# Side-chain swaps in a minibinder against Mobilization protein

A glycine leaves a gap among the nonpolar side chains of one helix in the target, Mobilization protein. A 77-residue minibinder lays its second helix across this spot, with charged target residues to either side. All structures and binding effects here come from evaluating modelled interfaces, not from measurement.

Target sequence: MARKSIEQRLAELEAQRSALKARLSKQDRTNDTRRKVLLGALVLHRLENANDPEFTKRLGDWLRRELPGFLTRENDKALFADLLGSQPANAPENSNGTEASS

Starting binder: SAASLENLSPEEKREIKAYDERQLREYAKSKEEAKRKRAAAPDDEEAVKLNTLKIVLYSILIDGYAEMIEDLEEMLQ

Folding the sequences together gives this model.
């Protein structure tokens, strides 16, 4: 009983440390998500409200220039194929009844 | 960064959740509008590029707001 008390208290402290570390990590992810979302909302706010077609063009051009070198996985690159415009919109694979027919 | 959503009162959390839900709904409507505009002018390259950019950004925001709503629901349980 005295030995159980000491060893059980140690196990409980380790469980508490693990739970607190998980909560701290969750808080960090929640904050990171909110920062990313609010920055995106700011960008959309400017696109919709500042009436600044030069900003819109520069943003699109910057993304088209930078994303190919930033993205390393082909699946990730495919997600942005329309935005990148680096493939002609009439590419044979893209013209097989996808965006061209709609 | 010291201001964590967990430290807010339940009423403040509900207010932020209601705001986030409204934003998610508005961005979902805006995404559908951008899709319609893109489909209506498939030969207009500038309109396609603009609306594609909007669709990508709205999709990211919709997913982000959905995650934040789930986080607040978990806190309020």
């Amino acid at each position: 009983m005295a030995r159980k008390s000491i060893e059980q208290r140690l196990a409980e402290l380790e469980a508490q440390r693990s739970a607190l570390k998980a909560r701290l990590s969750k808080q960090d992810r929640t904050n990171d998500t909110r920062r990313k979302v609010l920055l995106g909302a700011l960008v959309l706010h400017r696109l919709e409200n500042a009436n600044d077609p030069e900003f819109t063009k520069r943003l699109g051009d910057w993304l088209r220039r930078e994303l190919p070198g930033f993205l390393t996985r082909e699946n990730d690159k495919a997600l942005f194929a329309d935005l990148l415009g680096s493939q002609p919109a009439n590419a044979p694979e893209n013209s097989n009844g996808t965006e061209a027919s709609s | 960064s010291a201001a964590s959503l967990e430290n807010l009162s339940p009423e403040e959390k509900r207010e932020i959740k209601a705001y986030d839900e409204r934003q998610l709904r508005e961005y979902a409507k805006s995404k559908e509008e951008a899709k319609r505009k893109r489909a209506a002018a498939p030969d207009d390259e500038e309109a396609v590029k603009l609306n594609t950019l909007k669709i990508v950004l709205y999709s990211i925001l919709i997913d982000g707001y959905a995650e934040m709503i789930e986080d607040l629901e978990e806190m309020l349980q």

Every swap is in the binder. Each candidate is compared with the baseline, the best design so far.

## Y58W/L61D

Binder Tyr58 rests on target Leu44 and hydrogen-bonds to Glu48, while binder Leu61 covers target Val37, Gly40, Ala41 and Leu44. Predicted binding is weaker. No reliable pose emerges, but burying aspartate in a nonpolar patch is probably costly, and tryptophan lacks tyrosine's hydroxyl.

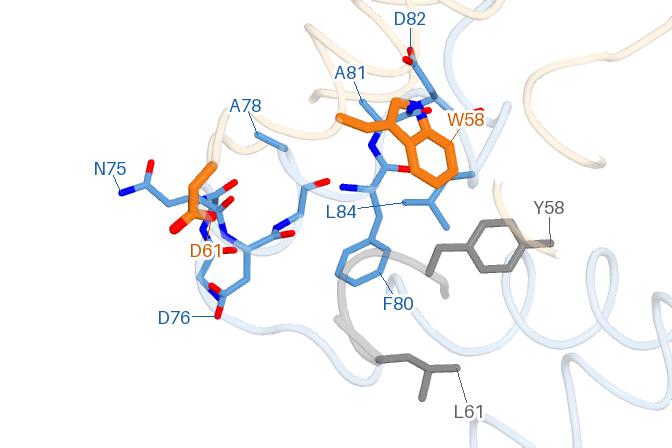
Y58W/L61D overlaid on the baseline pose, with old side chains gray, new ones orange and target residues, including Lys77 and Phe80, blue. Throughout, dashed lines are the polar contacts of just the one model drawn; some don't hold up in repeat predictions, and the text doesn't count them.

## L61K/Y65F/M68L

Binder Leu61, Tyr65 and Met68 all touch target Val37, and the methionine also reaches Arg34. The candidate ranks worse. Its placement is uncertain; charge at position 61 is again a plausible cause, though the other swaps may contribute.

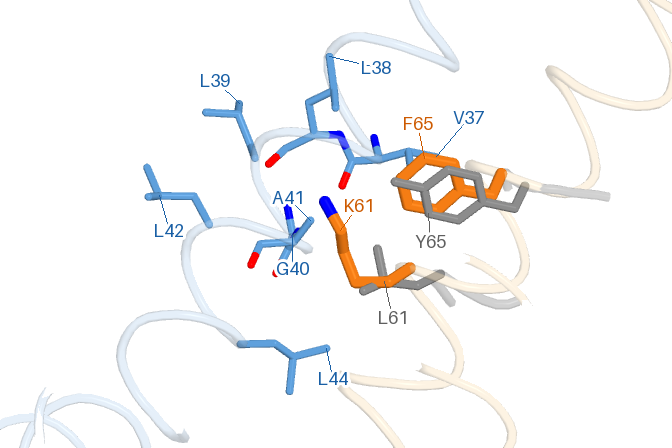
L61K/Y65F on the baseline pose, with target Val37, Gly40 and Leu44.

## T52W/L53Q/L57V

Binder Thr52, Leu53 and Leu57 meet target Asp82, Leu83 and Leu44, respectively. The calculation disfavors the swaps and gives no dependable geometry. Tryptophan may crowd the interface, while glutamine and the shorter valine may reduce nonpolar contact.

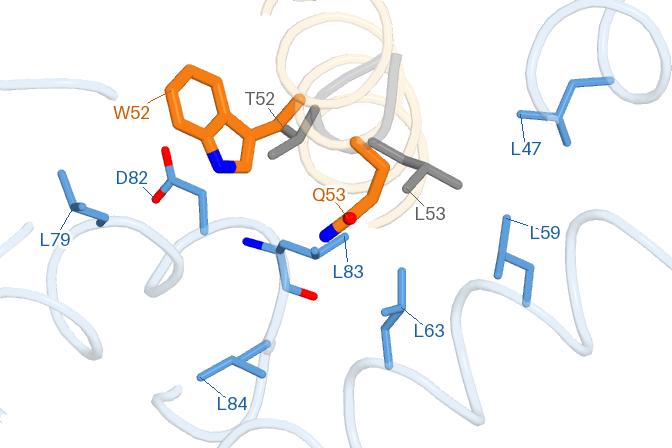
T52W/L53Q on the baseline pose, with target Leu47, Asp82 and Leu83.

## S4Q/L61F/E67H

Binder Ser4 grazes target Gln27, Leu61 covers the target's Gly40 patch, and Glu67 lies against target Thr33. The predicted effect is negative. The pose is unresolved, but phenylalanine preserves nonpolar character, so shape may also matter at position 61.

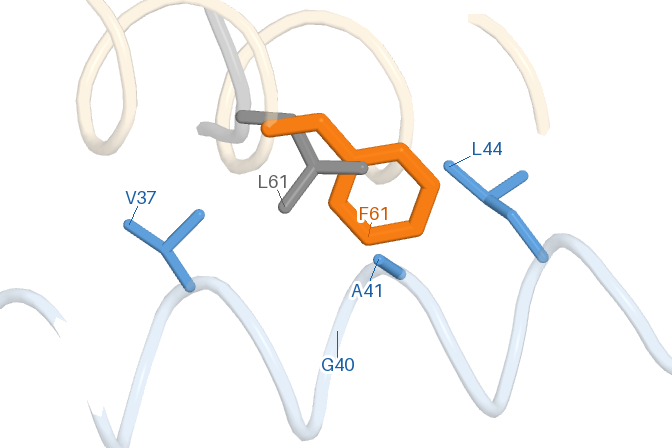
L61F on the baseline pose, with target Val37, Gly40, Ala41 and Leu44.

## S1E/M68D

Binder Ser1 brushes target Asn31, and Met68 lies across target Arg34 and Val37. This pair ranks worse and cannot be placed reliably. Aspartate could attract the arginine, but probably cannot replace methionine's long nonpolar surface.

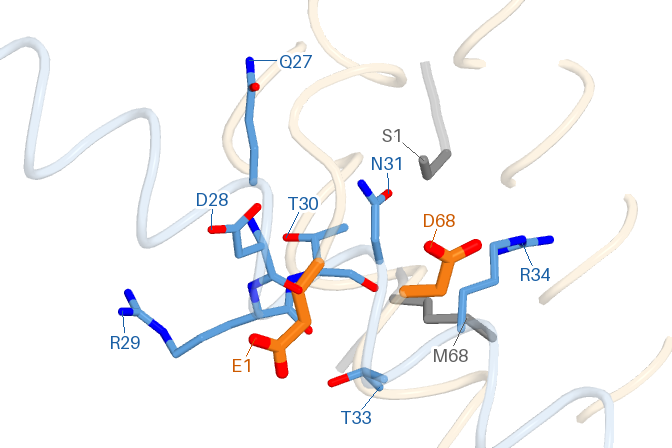
S1E/M68D on the baseline pose, with target Asn31 and Arg34.

## L50E/L61P/G64K

Binder Leu50 lightly touches target Thr56, Leu61 sits over target Gly40, and Gly64 skims target Thr33 and Val37. Predicted binding weakens. The geometry is uncertain, but proline likely disrupts the second helix, and lysine may not fit where glycine sits.

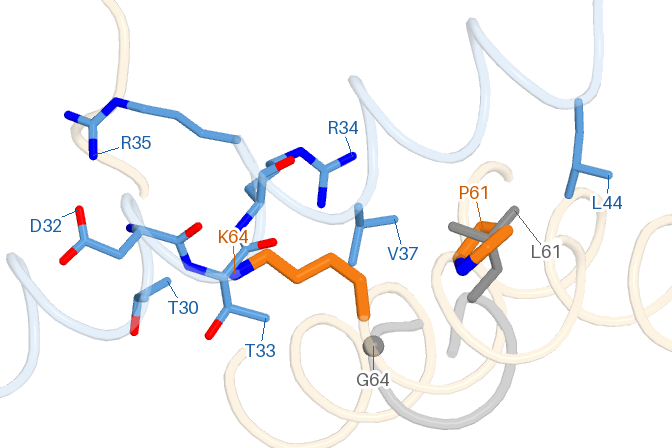
L61P/G64K on the baseline pose, with target Thr33, Val37 and Leu44.

## S4H/I16L

Ser4, in the binder's opening loop, and Ile16, in its first helix, only graze target Gln27 and Arg34, respectively. Predicted binding is stronger, and both swaps enter the baseline. His4 brushes target Asn31, binder Leu16 and Leu5 settle against target Arg34, and binder Met75 meets target Thr30. Better packing around the arginine may explain the gain, though neither swap is tested alone.

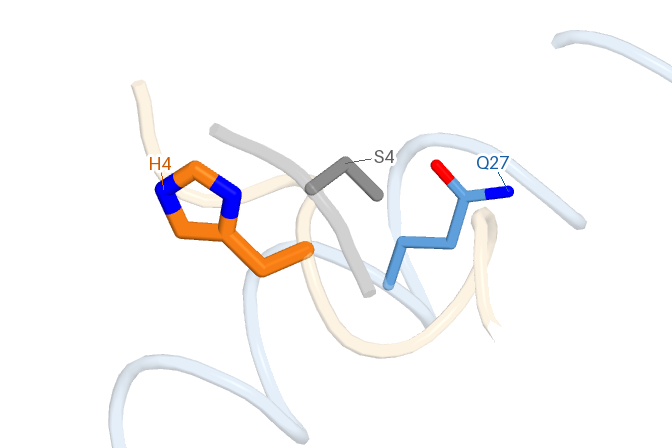
S4H with target Gln27.

## D20E/K35L

In the binder's first helix, Asp20 forms a salt bridge with target Arg34, and Lys35 has no lasting target contact. The predicted effect is neutral, so the baseline stands. Glu20 keeps the bridge and Leu35 stays unengaged. Binder Leu16 and Met75 lose their packing against target Arg34 and Thr30, suggesting that those contacts are not decisive.

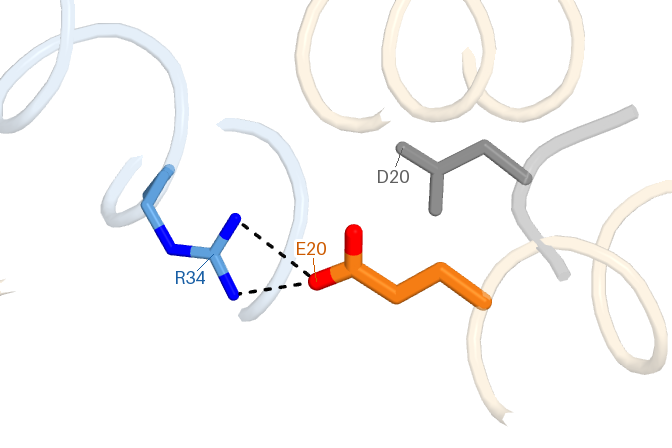
D20E with target Arg34.

## L50S/I62N/D63L

In the binder's second helix, Leu50 now rests on target Thr56, while Ile62 and Asp63 make no sustained target contact. The candidate ranks far better and becomes the baseline. Ser50 only skims Thr56, and binder Asn62 and Leu63 remain unengaged, so the contacts do not explain the gain.

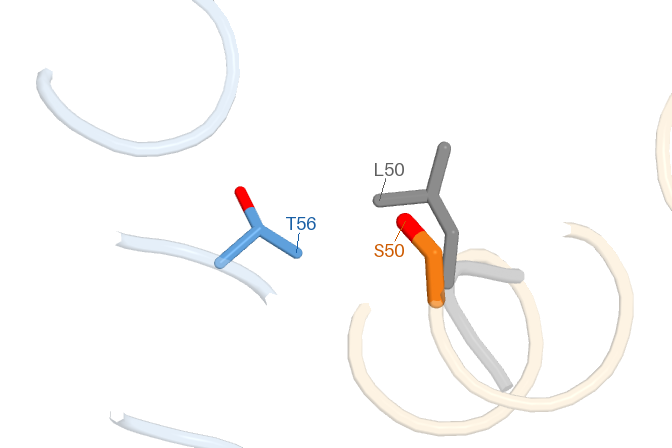
L50S with target Thr56.

## K49E/S50L/L63D

Binder Lys49 lies against target Arg64, with a backbone hydrogen bond between them. Binder Ser50, skimming target Thr56, and the unengaged Leu63 revert to their starting identities. The calculation favors this candidate, and it is carried forward.

Glu49 forms a salt bridge with target Arg64 and touches Thr56, while Leu50 contacts target Leu47 and Thr56. Binder Glu46 and Leu53 gain contacts with target Pro53 and Leu47, although binder Glu6 and Thr52 lose some. Turning a like-charge pair into an attractive one plausibly outweighs the nearness of target Asp61. After the reversions, the net gain over the S4H/I16L design belongs jointly to K49E/I62N.

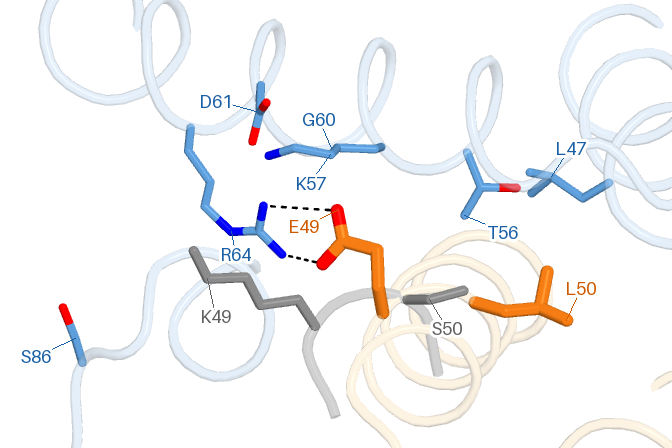
K49E/S50L with target Leu47, Thr56, Asp61 and Arg64.

## L16E/E46D/M68A

Binder Leu16 touches target Arg34, Glu46 touches target Pro53, and Met68 spans target Thr30, Thr33, Arg34 and Val37. The predicted effect is negative. Glu16 and Ala68 barely reach Arg34, and Asp46 only grazes Pro53. Lost packing likely outweighs a new salt bridge from binder Glu6 to target Arg23.

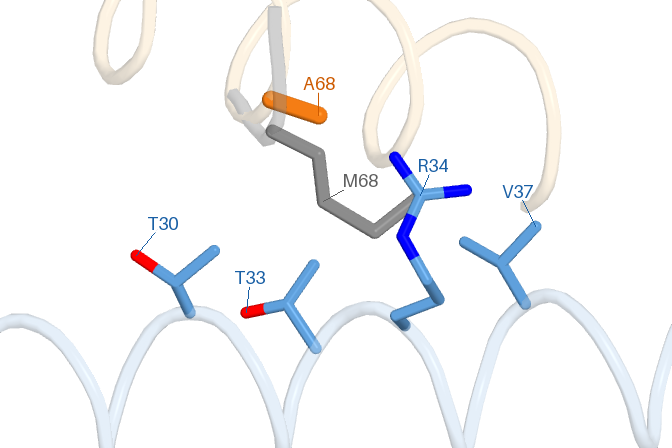
M68A with target Thr30, Thr33, Arg34 and Val37.

## L5Y/L53M

Binder Leu5 contacts target Gln27 and Thr30, and Leu53 nestles among target Leu47, Thr56, Leu59 and Gly60. The pair is disfavored by the calculation. Met53 keeps the same partners, but Tyr5 shifts to target Asn31 and Arg34, and binder Met68 and Met75 lose contact with target Thr30 and Lys26. Either this rearrangement or methionine's greater flexibility could be responsible.

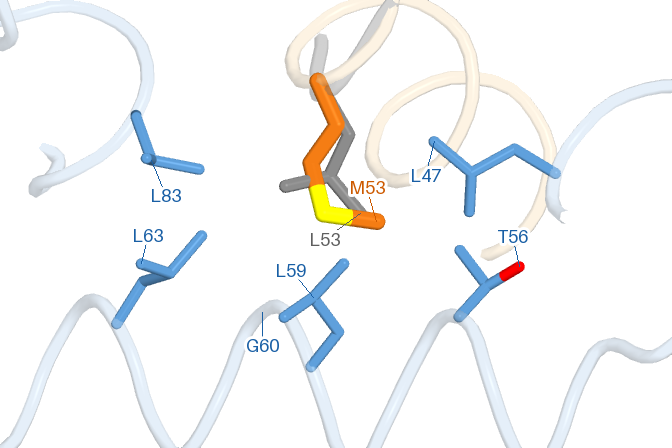
L53M with target Leu47, Thr56, Leu59 and Gly60.

## L50G/D71E

Binder Leu50 touches target Leu47 and Thr56, while Asp71 forms a salt bridge with target Lys26 and a hydrogen bond with Thr30. Predicted binding is far weaker, with no trustworthy pose. Glycine removes packing surface and may loosen the helix, and the longer glutamate may misalign the polar contacts.

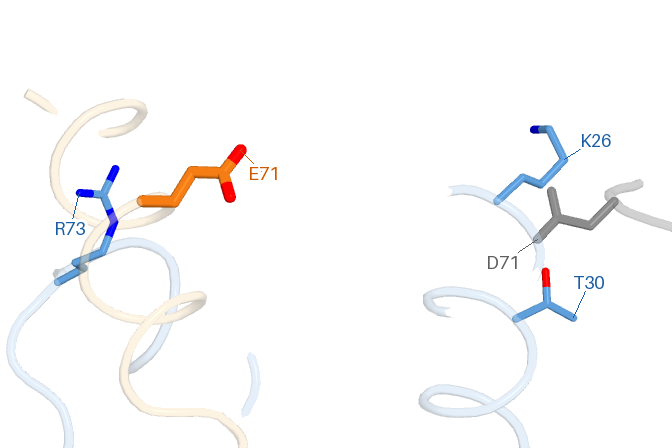
D71E on the baseline pose, with target Lys26, Thr30 and Arg73.

## E46V/I55Q

Binder Glu46 rests on target Pro53, and Ile55 brushes target Asp82. The candidate ranks far worse and has no settled placement. These modest contacts do not explain so large a drop, which might reflect a change in the binder's own fold.

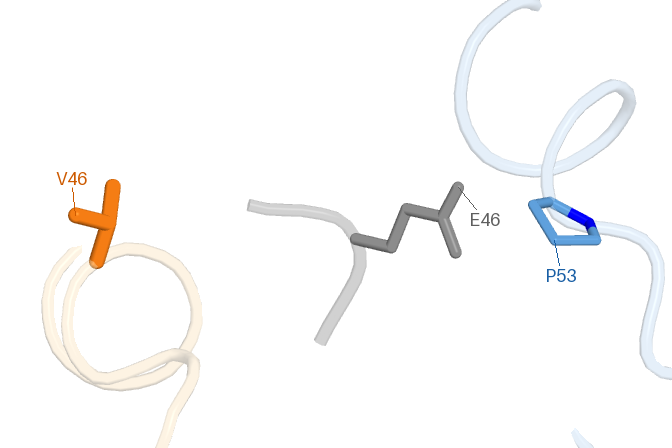
E46V on the baseline pose, with target Pro53.

## E6T/R38L/L57Q

Binder Glu6 grazes target Leu24 and Gln27, Arg38 pairs with target Asp82, and Leu57 lies against target Val43 and Leu44. The predicted effect is strongly negative. Thr6 remains peripheral and Leu38 loses the salt bridge. Gln57 keeps leucine's partners and hydrogen-bonds to the backbone of target Gly40, which probably cannot repay both the lost bridge and the burial of a polar group.

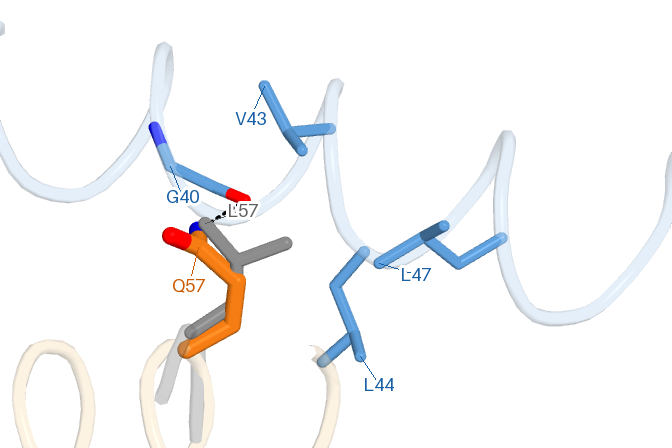
L57Q with target Gly40, Val43 and Leu44.

## L5R/L57P/Y58K

Binder Leu5 touches target Gln27 and Thr30. Binder Leu57 and Tyr58 share target Leu44, with the tyrosine also hydrogen-bonded to Glu48. The calculation strongly disfavors these swaps. No pose is dependable, but proline may kink the helix, and lysine brings charge to a nonpolar surface.

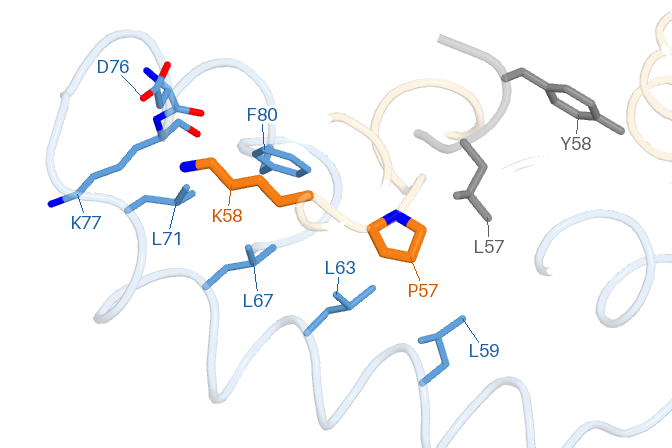
L57P/Y58K on the baseline pose, with target Leu59, Leu63 and Phe80.

## L57Q/G64A/M75A

Binder Leu57 contacts target Val43 and Leu44, Gly64 skims target Thr33 and Val37, and Met75 lies along target Lys26 and Gln27. Predicted binding is much weaker, and the new contacts are uncertain. Glutamine may again suit position 57 poorly, though either alanine could contribute.

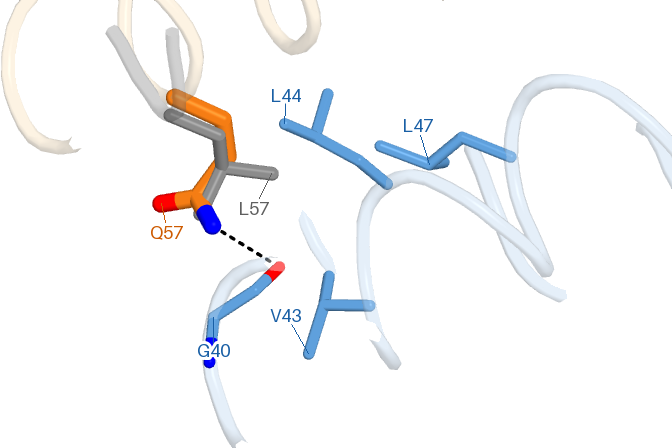
L57Q with target Gly40, Val43, Leu44 and Leu47.

## S4H/I16L/K49E/I62N and what the predictions favor

The best design is the K49E/S50L/L63D candidate, which differs from the start by S4H/I16L/K49E/I62N. It ranks far better than the start, and its interface is modelled with confidence.

Final binder: SAAHLENLSPEEKRELKAYDERQLREYAKSKEEAKRKRAAAPDDEEAVELNTLKIVLYSILNDGYAEMIEDLEEMLQ

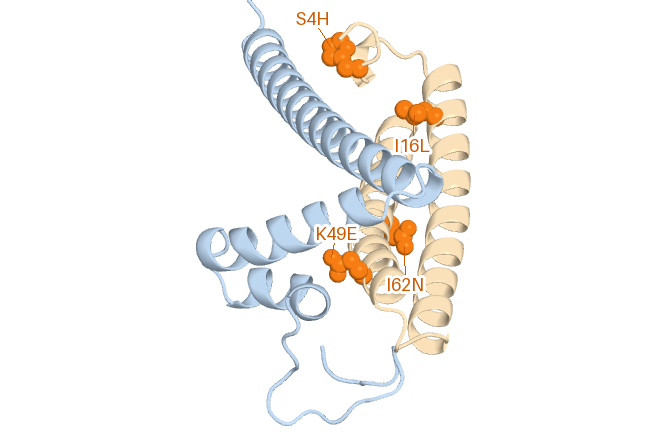
The final complex, with the target pale blue, the binder pale orange and side chains that differ from the start as orange spheres.

The predictions favor a nonpolar stripe along the binder's second helix: Leu61 over target Gly40, Leu57 and Tyr58 on target Leu44, Leu53 beside target Leu47, and a long side chain such as Met68 across target Arg34 and Val37. Leucines at binder positions 5 and 16 add packing at the edge.

Around this stripe, they favor complementary charges: Glu49 for target Arg64, Arg38 for target Asp82, Asp71 and Glu74 for target Lys26, and either acidic residue at position 20 for target Arg34. Binder Asn62 accompanies a large gain without a clear interface role.

Candidates are disfavored when they put charge, polar groups or proline into the stripe, enlarge position 61, or shorten position 68. Because every candidate combines swaps, these preferences for individual positions remain inferences.